# Fitting a nanobody to a bacterial flavin reductase-like domain

How does a binder hold on to a surface that mixes charge with grease? Our site, on a bacterial flavin reductase-like domain protein, brings together a basic helix end, a lysine-rich loop, and strands carrying a glutamate and hydrophobic side chains. Burying hydrophobic surface pays, but polar groups stripped of water need new partners.

The target sequence: MAKKYIERGLTNLVRARPVIIVVTLHPDETVNAGTFGSYTNVSGSEIGIAIGKPSHTYKNIKRTGELTINVVTKPIASAAEICGQDLPENESEIKKACLNCEPSKKVSPPIIKESVANLECIFVKETEINYHSFVIVQCIAGHIEENYIAKDGGLDVVKAQAIFNIGYPEPIYAILSNPFRVKT

The starting nanobody: QVQLQESGGGLEQPGGSLRLSCATSGVIDEILRMGWYRQAPGKQRELVATFFSNGYTYYADFVEGRFTISRDNAKNTVYLQMNGLRPEDTAVYYCHARIFLRSTDGAADYWGQGTQVTVSS

Structure prediction before any mutation:
């Protein structure tokens, strides 16, 4: 079957993005949360995240240099949608989402209790692109629920039902199933 | 028993220089960041500069390139070189550190008692 040639909507061809909640602190030290799907591992300890420069998340990272990354799974997908809303500073996305925080071990922002895996991170550098910045962070500590540790020590994303955004801006997600090994 | 001790404050003329030091003592497993805040009379304490464990540095906008933060890792000491001093830099400067301790299995924030910097008007 022949392919259709297109010149518009190009990045919509490369989608299915994993979802995280980024937690930061406001100047009054109240908790801020934002939901992101445009991120990637850069190294074994560094992650790049595309963040809108007007967002509270970006401003908080630039001021404090610290954040947590919290994996989003199907049981908390609705909470992640709420954390994606742009709320005033006097309203907490975490409270509206009915999520709970636990203290981090190293950084000041807390981790999300209902998230099966969390990373504590510090700012490294950024590349600004129009209204966004691609922010590199270094992960300096991690937390994972014992029941979701895969054989290789990573997060068992299938068992945990980690979600992928497949229809942005619509809130349409998928989970992974039927993992397979590639024979070479 | 982690303690922070500032030194190097004093009185200077506009355009002058001072170097602040902050040494840590006690049982310390990992310093996650160190830096300075300042507080002028009647104002809120504000961040001046921070040195992170990965070498990243942050400066408040009002610094305008005049101050430089540095760290001697062997001594767990941080320095603030303050050049081009202005009367509005007059404040008490507090050393701050966020330190992880295995004994408490966590990090906490520690503060010095402050050192006065006065720039004559």
């Amino acid at each position: 079957m022949a392919k259709k040639y297109i010149e518009r909507g190009l990045t919509n061809l490369v989608r299915a993005r994993p979802v995280i909640i980024v937690v930061t602190l406001h100047p009054d030290e109240t908790v801020n949360a934002g939901t992101f799907g445009s991120y990637t591992n850069v190294s074994g300890s560094e992650i790049g995240i595309a963040i809108g420069k007007p967002s509270h998340t970006y401003k908080n990272i630039k001021r404090t240099g610290e954040l947590t990354i919290n994996v989003v799974t199907k049981p908390i997908a609705s909470a992640a949608e709420i954390c994606g809303q742009d709320l005033p500073e006097n309203e907490s996305e975490i409270k509206k989402a009915c999520l709970n925080c636990e203290p981090s071990k190293k950084v000041s922002p807390p981790i999300i209790k209902e998230s099966v895996a969390n990373l504590e991170c510090i700012f490294v550098k950024e590349t600004e692109i129009n209204y966004h910045s691609f922010v590199i962070v270094q992960c300096i500590a991690g937390h994972i629920e014992e029941n979701y540790i895969a054989k290789d020590g990573g997060l068992d994303v299938v068992k945990a039902q980690a979600i992928f955004n497949i229809g942005y801006p619509e809130p349409i997600y998928a989970i992974l199933s039927n993992p397979f090994r590639v024979k070479t | 028993q982690v303690q922070l001790q500032e030194s190097g404050g004093g009185l200077e003329q506009p355009g002058g220089s001072l170097r602040l030091s902050c040494a840590t003592s006690g049982v310390i497993d990992e310093i996650l960041r160190m830096g300075w805040y300042r507080q002028a009379p009647g104002k809120q304490r504000e961040l001046v500069a921070t040195f992170f464990s990965n070498g990243y540095t942050y400066y408040a906008d009002f610094v305008e390139g005049r101050f430089t933060i540095s760290r001697d890792n062997a001594k767990n000491t941080v320095y603030l070189q303050m050049n081009g001093l202005r009367p509005e830099d007059t404040a008490v400067y507090y050393c701050h550190a966020r330190i992880f301790l295995r004994s408490t299995d966590g990090a906490a924030d520690y503060w010095g008692q402050g050192t006065q910097v006065t720039v004559s008007s």

Residues are numbered sequentially along each chain, without an antibody numbering scheme. Every structure and effect here comes from computation, and none from experiment.

At the start, the binder's CDR1 reaches the target's Lys106 and Glu66, CDR2 spans the helix end and the strand around Phe123, and CDR3 follows the loop beginning at Lys105. This design is our first running best.

## Leu32Trp, Arg33Gln, Tyr56Leu and Ala107Gln

Together, these swaps are expected to reduce affinity. In the starting binder, Leu32 in CDR1 and Ala107 in CDR3 rest against the target's Lys106, Tyr56 in CDR2 lies on its Phe123, and Arg33 in CDR1 forms a salt bridge with its Glu66. Glutamine cannot supply that charge, but the variant has no reliable pose and we cannot single out a cause.

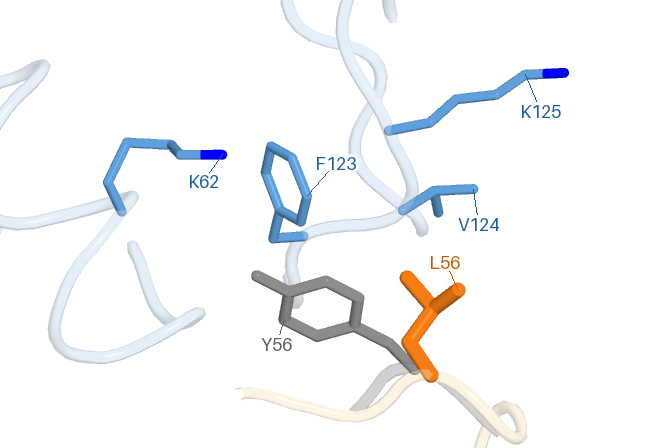
Tyr56Leu is overlaid on the earlier pose near the target's Phe123 and Val124, with the old side chain gray, the new one orange and target residues blue. Only one of the repeated predictions is pictured each time, with dashes for its possible hydrogen bonds; a bond that most other predictions lack is treated as absent in the text.

## Asn54Ser

With Asn54Ser alone, computed binding goes down. The binder's Asn54, in CDR2, sits against the target's Ile122 and hydrogen-bonds to the Phe123 backbone. Serine is shorter and may not reach that strand in this setting, though its placement is uncertain.

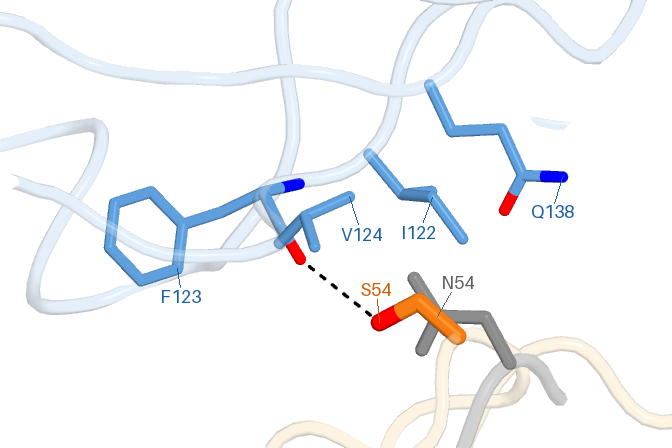
Asn54Ser is shown beside the target's Ile122, Phe123 and Val124.

## Phe52Val and Phe100Arg

This pair scores below the running best. The binder's Phe52, in CDR2, covers the target's Thr64, Gly65 and Glu66, while Phe100 in CDR3 leans on the target's Lys106. Valine offers less surface, and arginine could put like charges together. Either might explain why the model finds no convincing complex.

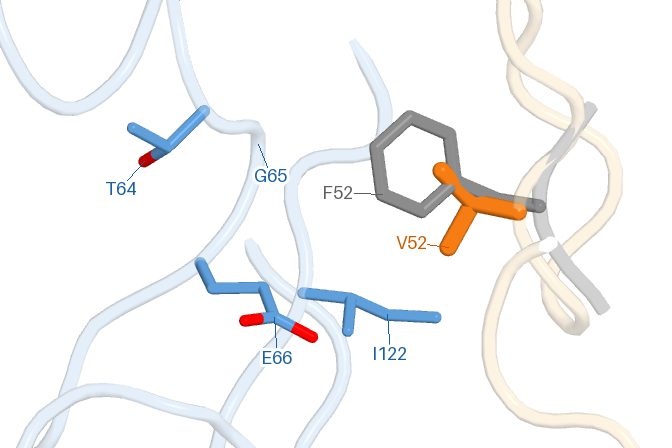
Phe52Val is overlaid on the earlier pose by the target's Thr64, Gly65 and Glu66.

## Glu30Asn and Tyr56Arg

These swaps are predicted to diminish binding. Glu30 in CDR1 gives up the charge that pairs with the target's Lys106, and position 56 trades its ring on the target's Phe123 for a cation. Extra positive charge may suit this basic surface poorly, but no dependable pose confirms that.

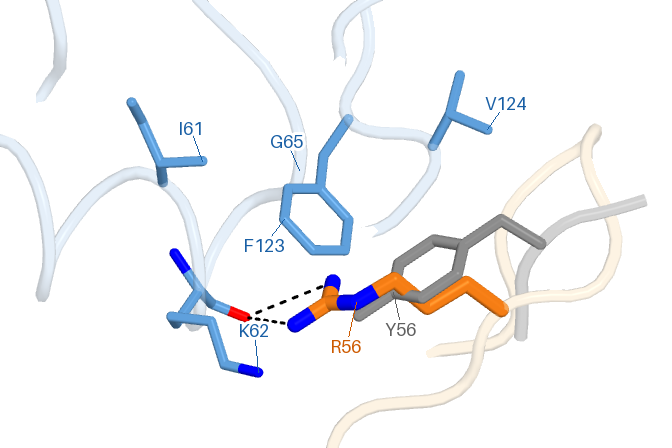
Tyr56Arg is shown near the target's Lys62 and Phe123.

## Leu32Phe and Asp105Gly

Computed binding goes up sharply with this pair, which becomes the running best. The pose shifts. Where the binder's Leu32 touched the target's Lys106, Phe32 lies across Gly65, Glu66 and Ile122. A target glycine leaves its backbone exposed, a natural seat for a flat ring. In CDR3, Gly105 only grazes the target's Lys105 and Lys106, giving up the aspartate's salt bridge to Lys105.

The binder's Arg33 gains a hydrogen bond to the target's Thr64 backbone, Asn54 gains one to the Val124 backbone, and framework Leu47 meets the target's Arg63. Lost are the binder's Glu30 salt bridge, the Arg33 bond to the target's Ser108, and the Asn54 contact with its Ile122. Better packing and backbone bonding seem to outweigh the lysine salt bridges, although neither swap can be credited alone.

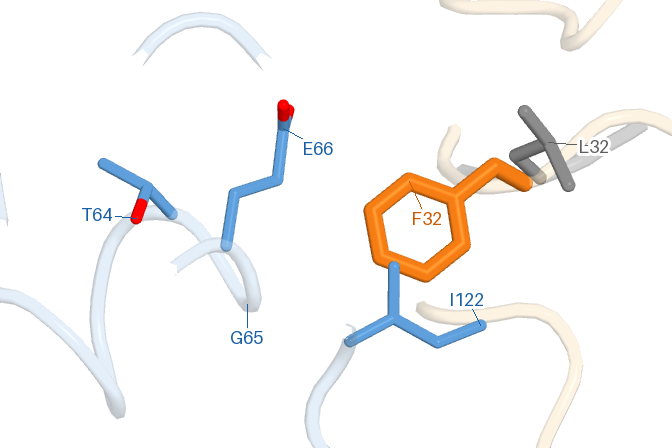
Leu32Phe is shown by the target's Gly65, Glu66 and Ile122, with the old binder overlaid on the new pose.

## Arg33Gln, Phe52Asn, Arg98His and Ala107Glu

This design scores far below the running best, and its pose is unresolved. The binder's Arg33 and Arg98, the latter in CDR3, both form salt bridges with the target's Glu66. Arg98 also hydrogen-bonds to the target's Ser108 and Lys106 backbone. Glutamine and histidine probably cannot sustain that network. The design also loses the Phe52 ring and puts a charge at the lightly engaged position 107, so blame remains shared.

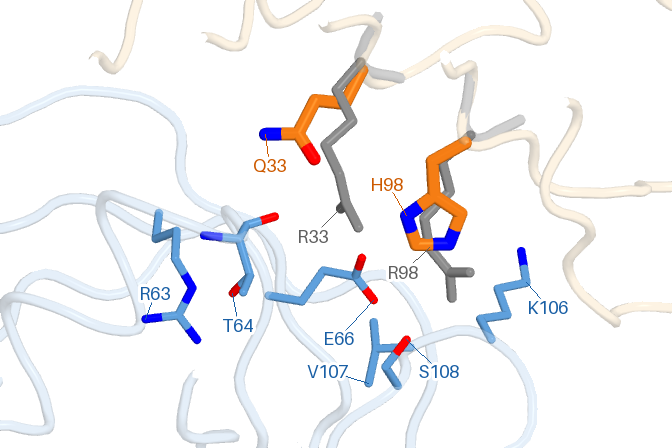
Arg98His and Arg33Gln are overlaid on the earlier pose around the target's Thr64, Glu66 and Ser108.

## Asn54Asp, Tyr56Arg, Tyr58Ser and Gly105Ala

Here the swaps are expected to reduce affinity greatly. The binder's Asn54 bonds to the backbone of the target's Phe123 and Val124, and aspartate lacks its side-chain hydrogen-bond donor. Also gone are the CDR2 rings of Tyr56, on the target's Phe123 and Lys125, and Tyr58, on its Lys62 and Arg63. Alanine may stiffen CDR3 as well. Without a trustworthy pose, these costs cannot be separated.

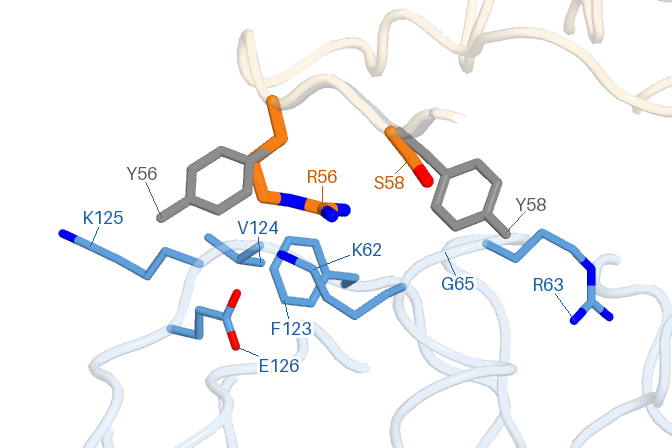
Tyr56Arg and Tyr58Ser are overlaid on the earlier pose near the target's Lys62, Arg63 and Phe123.

## Tyr56Asn and Ser103Ala

Computed binding goes down steeply, and the binder's position becomes uncertain. Its Ser103, in CDR3, has no lasting target contact, so suspicion falls on the loss of Tyr56 from the target's Phe123 and Lys125.

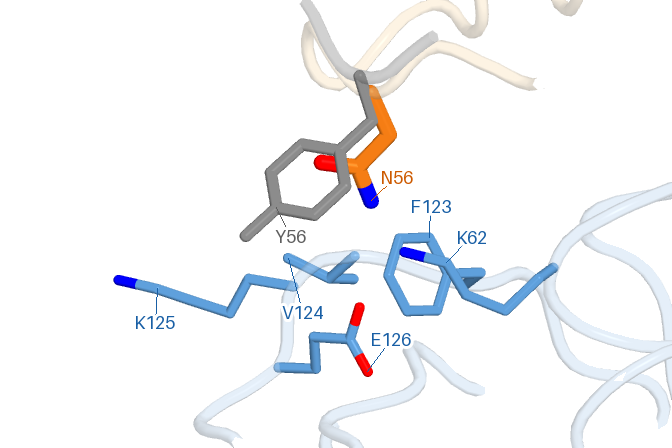
Tyr56Asn is overlaid on the earlier pose beside the target's Phe123 and Lys125.

## Arg33Lys, Phe52Leu, Tyr58Arg and Gly106Asn

This set is predicted to diminish binding severely, and yields no credible pose. Lysine keeps the binder's charge at 33, but is less suited to bridging the target's Glu66 and Thr64 backbone. Leucine loses the flat face at 52, and Arg58 would confront the target's basic helix end. The binder's Gly106, which skims the target's Lys105 from CDR3, also gains bulk. Any of these could contribute.

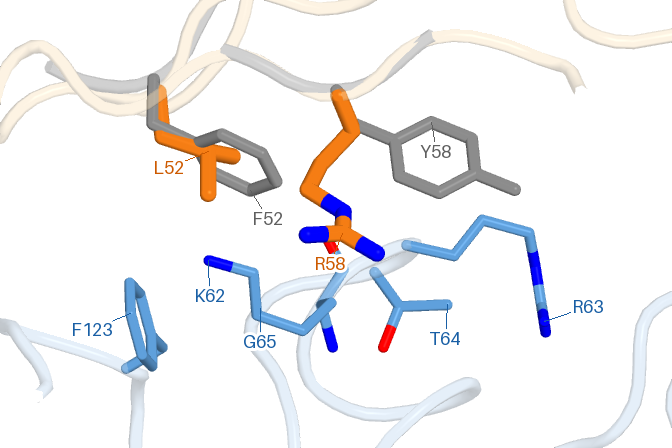
Tyr58Arg and Phe52Leu are overlaid on the earlier pose by the target's Lys62, Arg63 and Thr64.

## Ile28Ser and Tyr56Asn

The pair scores well below the running best, with no settled pose. Ile28 in CDR1 makes no steady contact with the target, so the only direct contacts at stake are those of the binder's Tyr56.

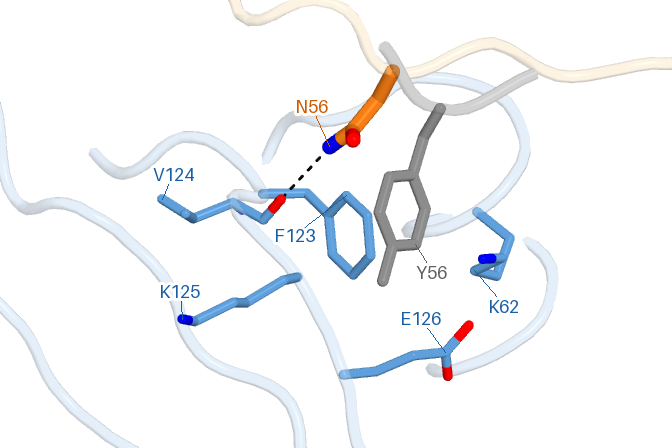
Tyr56Asn is shown with the target's Phe123, Val124 and Lys125.

## Tyr56Asn

On its own, Tyr56Asn is expected to reduce affinity substantially. The pose is again unreliable, and now the cause is isolated. In this version of CDR2, a small amide apparently cannot replace the ring lying on the target's Phe123 and Lys125.

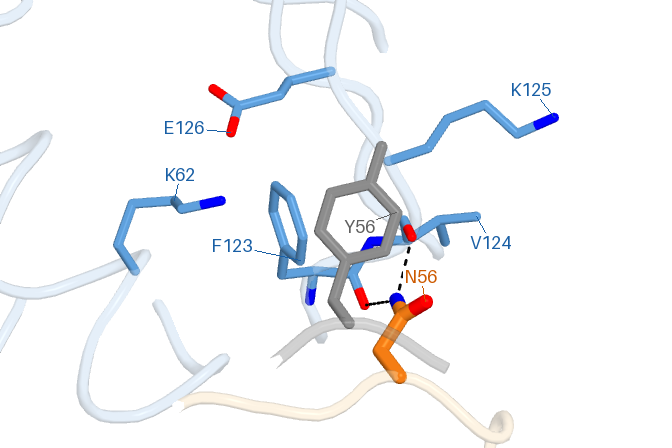
Tyr56Asn is drawn near the target's Phe123 and Lys125.

## Ile28Ser, Asn54Ser, Tyr56Asn and Ser103Ala

This combination is predicted to boost binding, and all its swaps pass into the running best. The binder's Asn56 keeps contact with the target's Phe123, lets go of Lys125, and hydrogen-bonds to the Val124 backbone. Ser54 only brushes that valine, giving up the backbone bonds of Asn54. The binder's Ser28 and Ala103 make no steady target contact.

Why should swaps that fared poorly before work together? Perhaps the smaller Ser54 frees the strand edge for Asn56, which takes over the bonding role. That would fit Tyr56Asn scoring lower whenever Asn54 remains, and Asn54Ser scoring lower beside Tyr56 in the starting design. The pair is never tested alone, however, so the swaps at 28 and 103 may matter too.

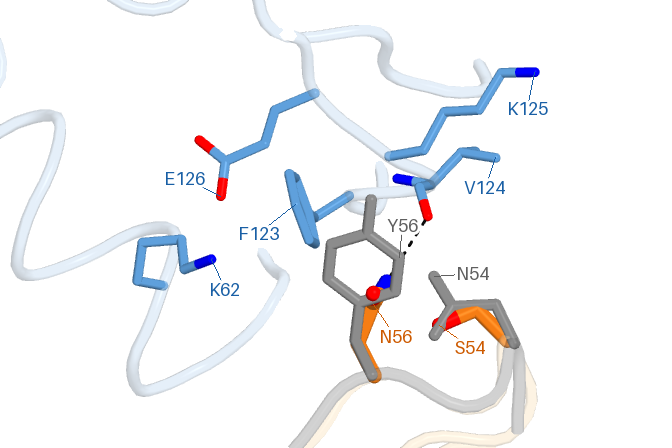
Tyr56Asn and Asn54Ser are shown along the target's Phe123, Val124 and Lys125.

## Phe52Gln and Tyr58Gln

With these swaps, computed binding goes down a long way. The binder's Phe52 covers the target's Thr64 and Gly65, and Tyr58 lies against its Lys62 and Arg63. Flexible, polar glutamines probably make poor substitutes for those broad faces, and no clear pose emerges.

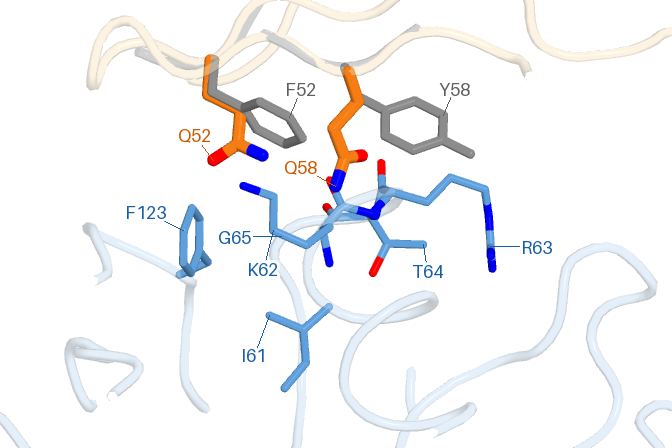
Phe52Gln and Tyr58Gln are overlaid on the earlier pose along the target's Lys62 through Gly65.

## Phe32Tyr, Arg33Asn, Phe52Val and Gly106Ser

This design falls far below the running best in score and cannot be placed reliably. Tyr32 brings a hydroxyl toward the target's Gly65 and Ile122, Asn33 cannot form the salt bridge to its Glu66, and Val52 offers less cover for the helix end. Ser106 may also restrict CDR3. We cannot tell which matters most.

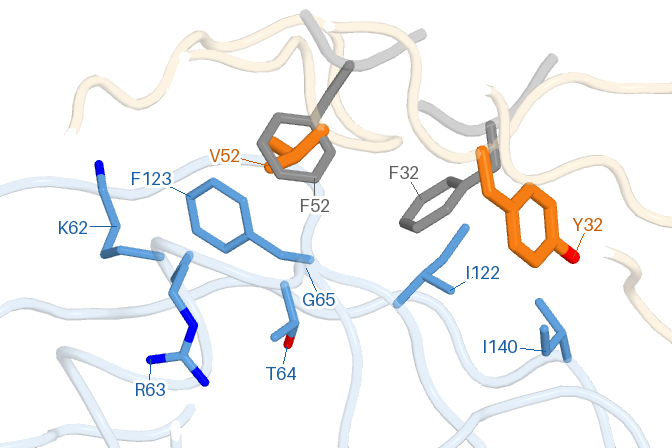
Phe32Tyr and Phe52Val are overlaid on the earlier pose near the target's Thr64, Gly65 and Ile122.

## Phe100Tyr

Phe100Tyr is expected to enhance affinity, and joins the running best. This CDR3 ring keeps its contacts with the target's Lys106, Ile122 and Ile140, while the new hydroxyl hydrogen-bonds to the target's Glu66. The binder's Thr104 also gains a backbone hydrogen bond with the target's Lys105. The likely lesson is that a polar group helps when it finds a partner without sacrificing packing.

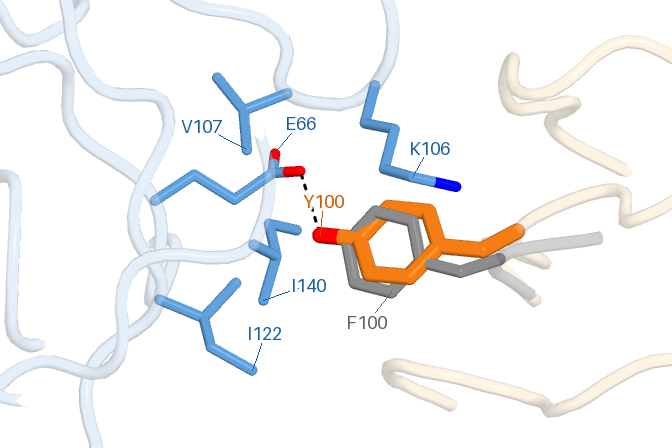
Phe100Tyr is shown among the target's Glu66, Lys106, Ile122 and Ile140.

## What this target wants

The best design overall carries Ile28Ser, Leu32Phe, Asn54Ser, Tyr56Asn, Phe100Tyr, Ser103Ala and Asp105Gly. It scores far above the start, with a confidently predicted interface.

Its sequence: QVQLQESGGGLEQPGGSLRLSCATSGVSDEIFRMGWYRQAPGKQRELVATFFSSGNTYYADFVEGRFTISRDNAKNTVYLQMNGLRPEDTAVYYCHARIYLRATGGAADYWGQGTQVTVSS

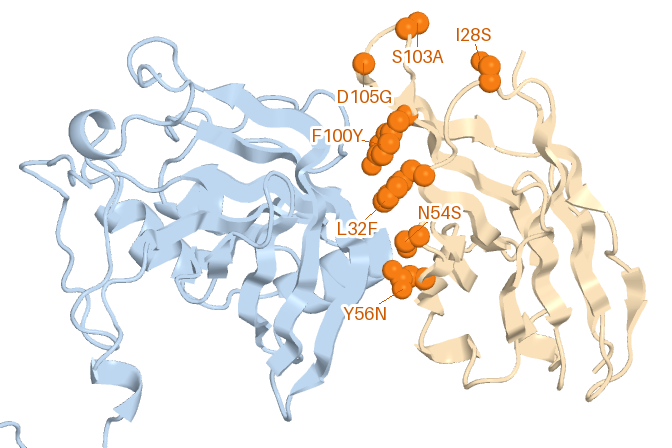
The final complex shows the target in pale blue and the binder in pale orange, with side chains that differ from the start as orange spheres.

The predictions favor aromatic cover from the binder: Phe32 over the target's Gly65 and Ile122, Phe52 and Tyr58 along the helix end, and Tyr100 against Ile122 and Ile140. They favor surrounding the target's Glu66 with the binder's Arg33, Arg98 and Tyr100 hydroxyl. Along the target's Phe123 and Val124, they favor a backbone hydrogen bond from the binder's Asn56, with a small serine at 54. At the lysine loop, the favored design uses backbone bonds from its Thr104 and Gly105 in place of salt bridges.

The predictions argue against removing those rings or arginines, or adding positive charge beside the target's basic residues, although that evidence comes from combined swaps. They also warn against changing binder position 54 or 56 without considering the other.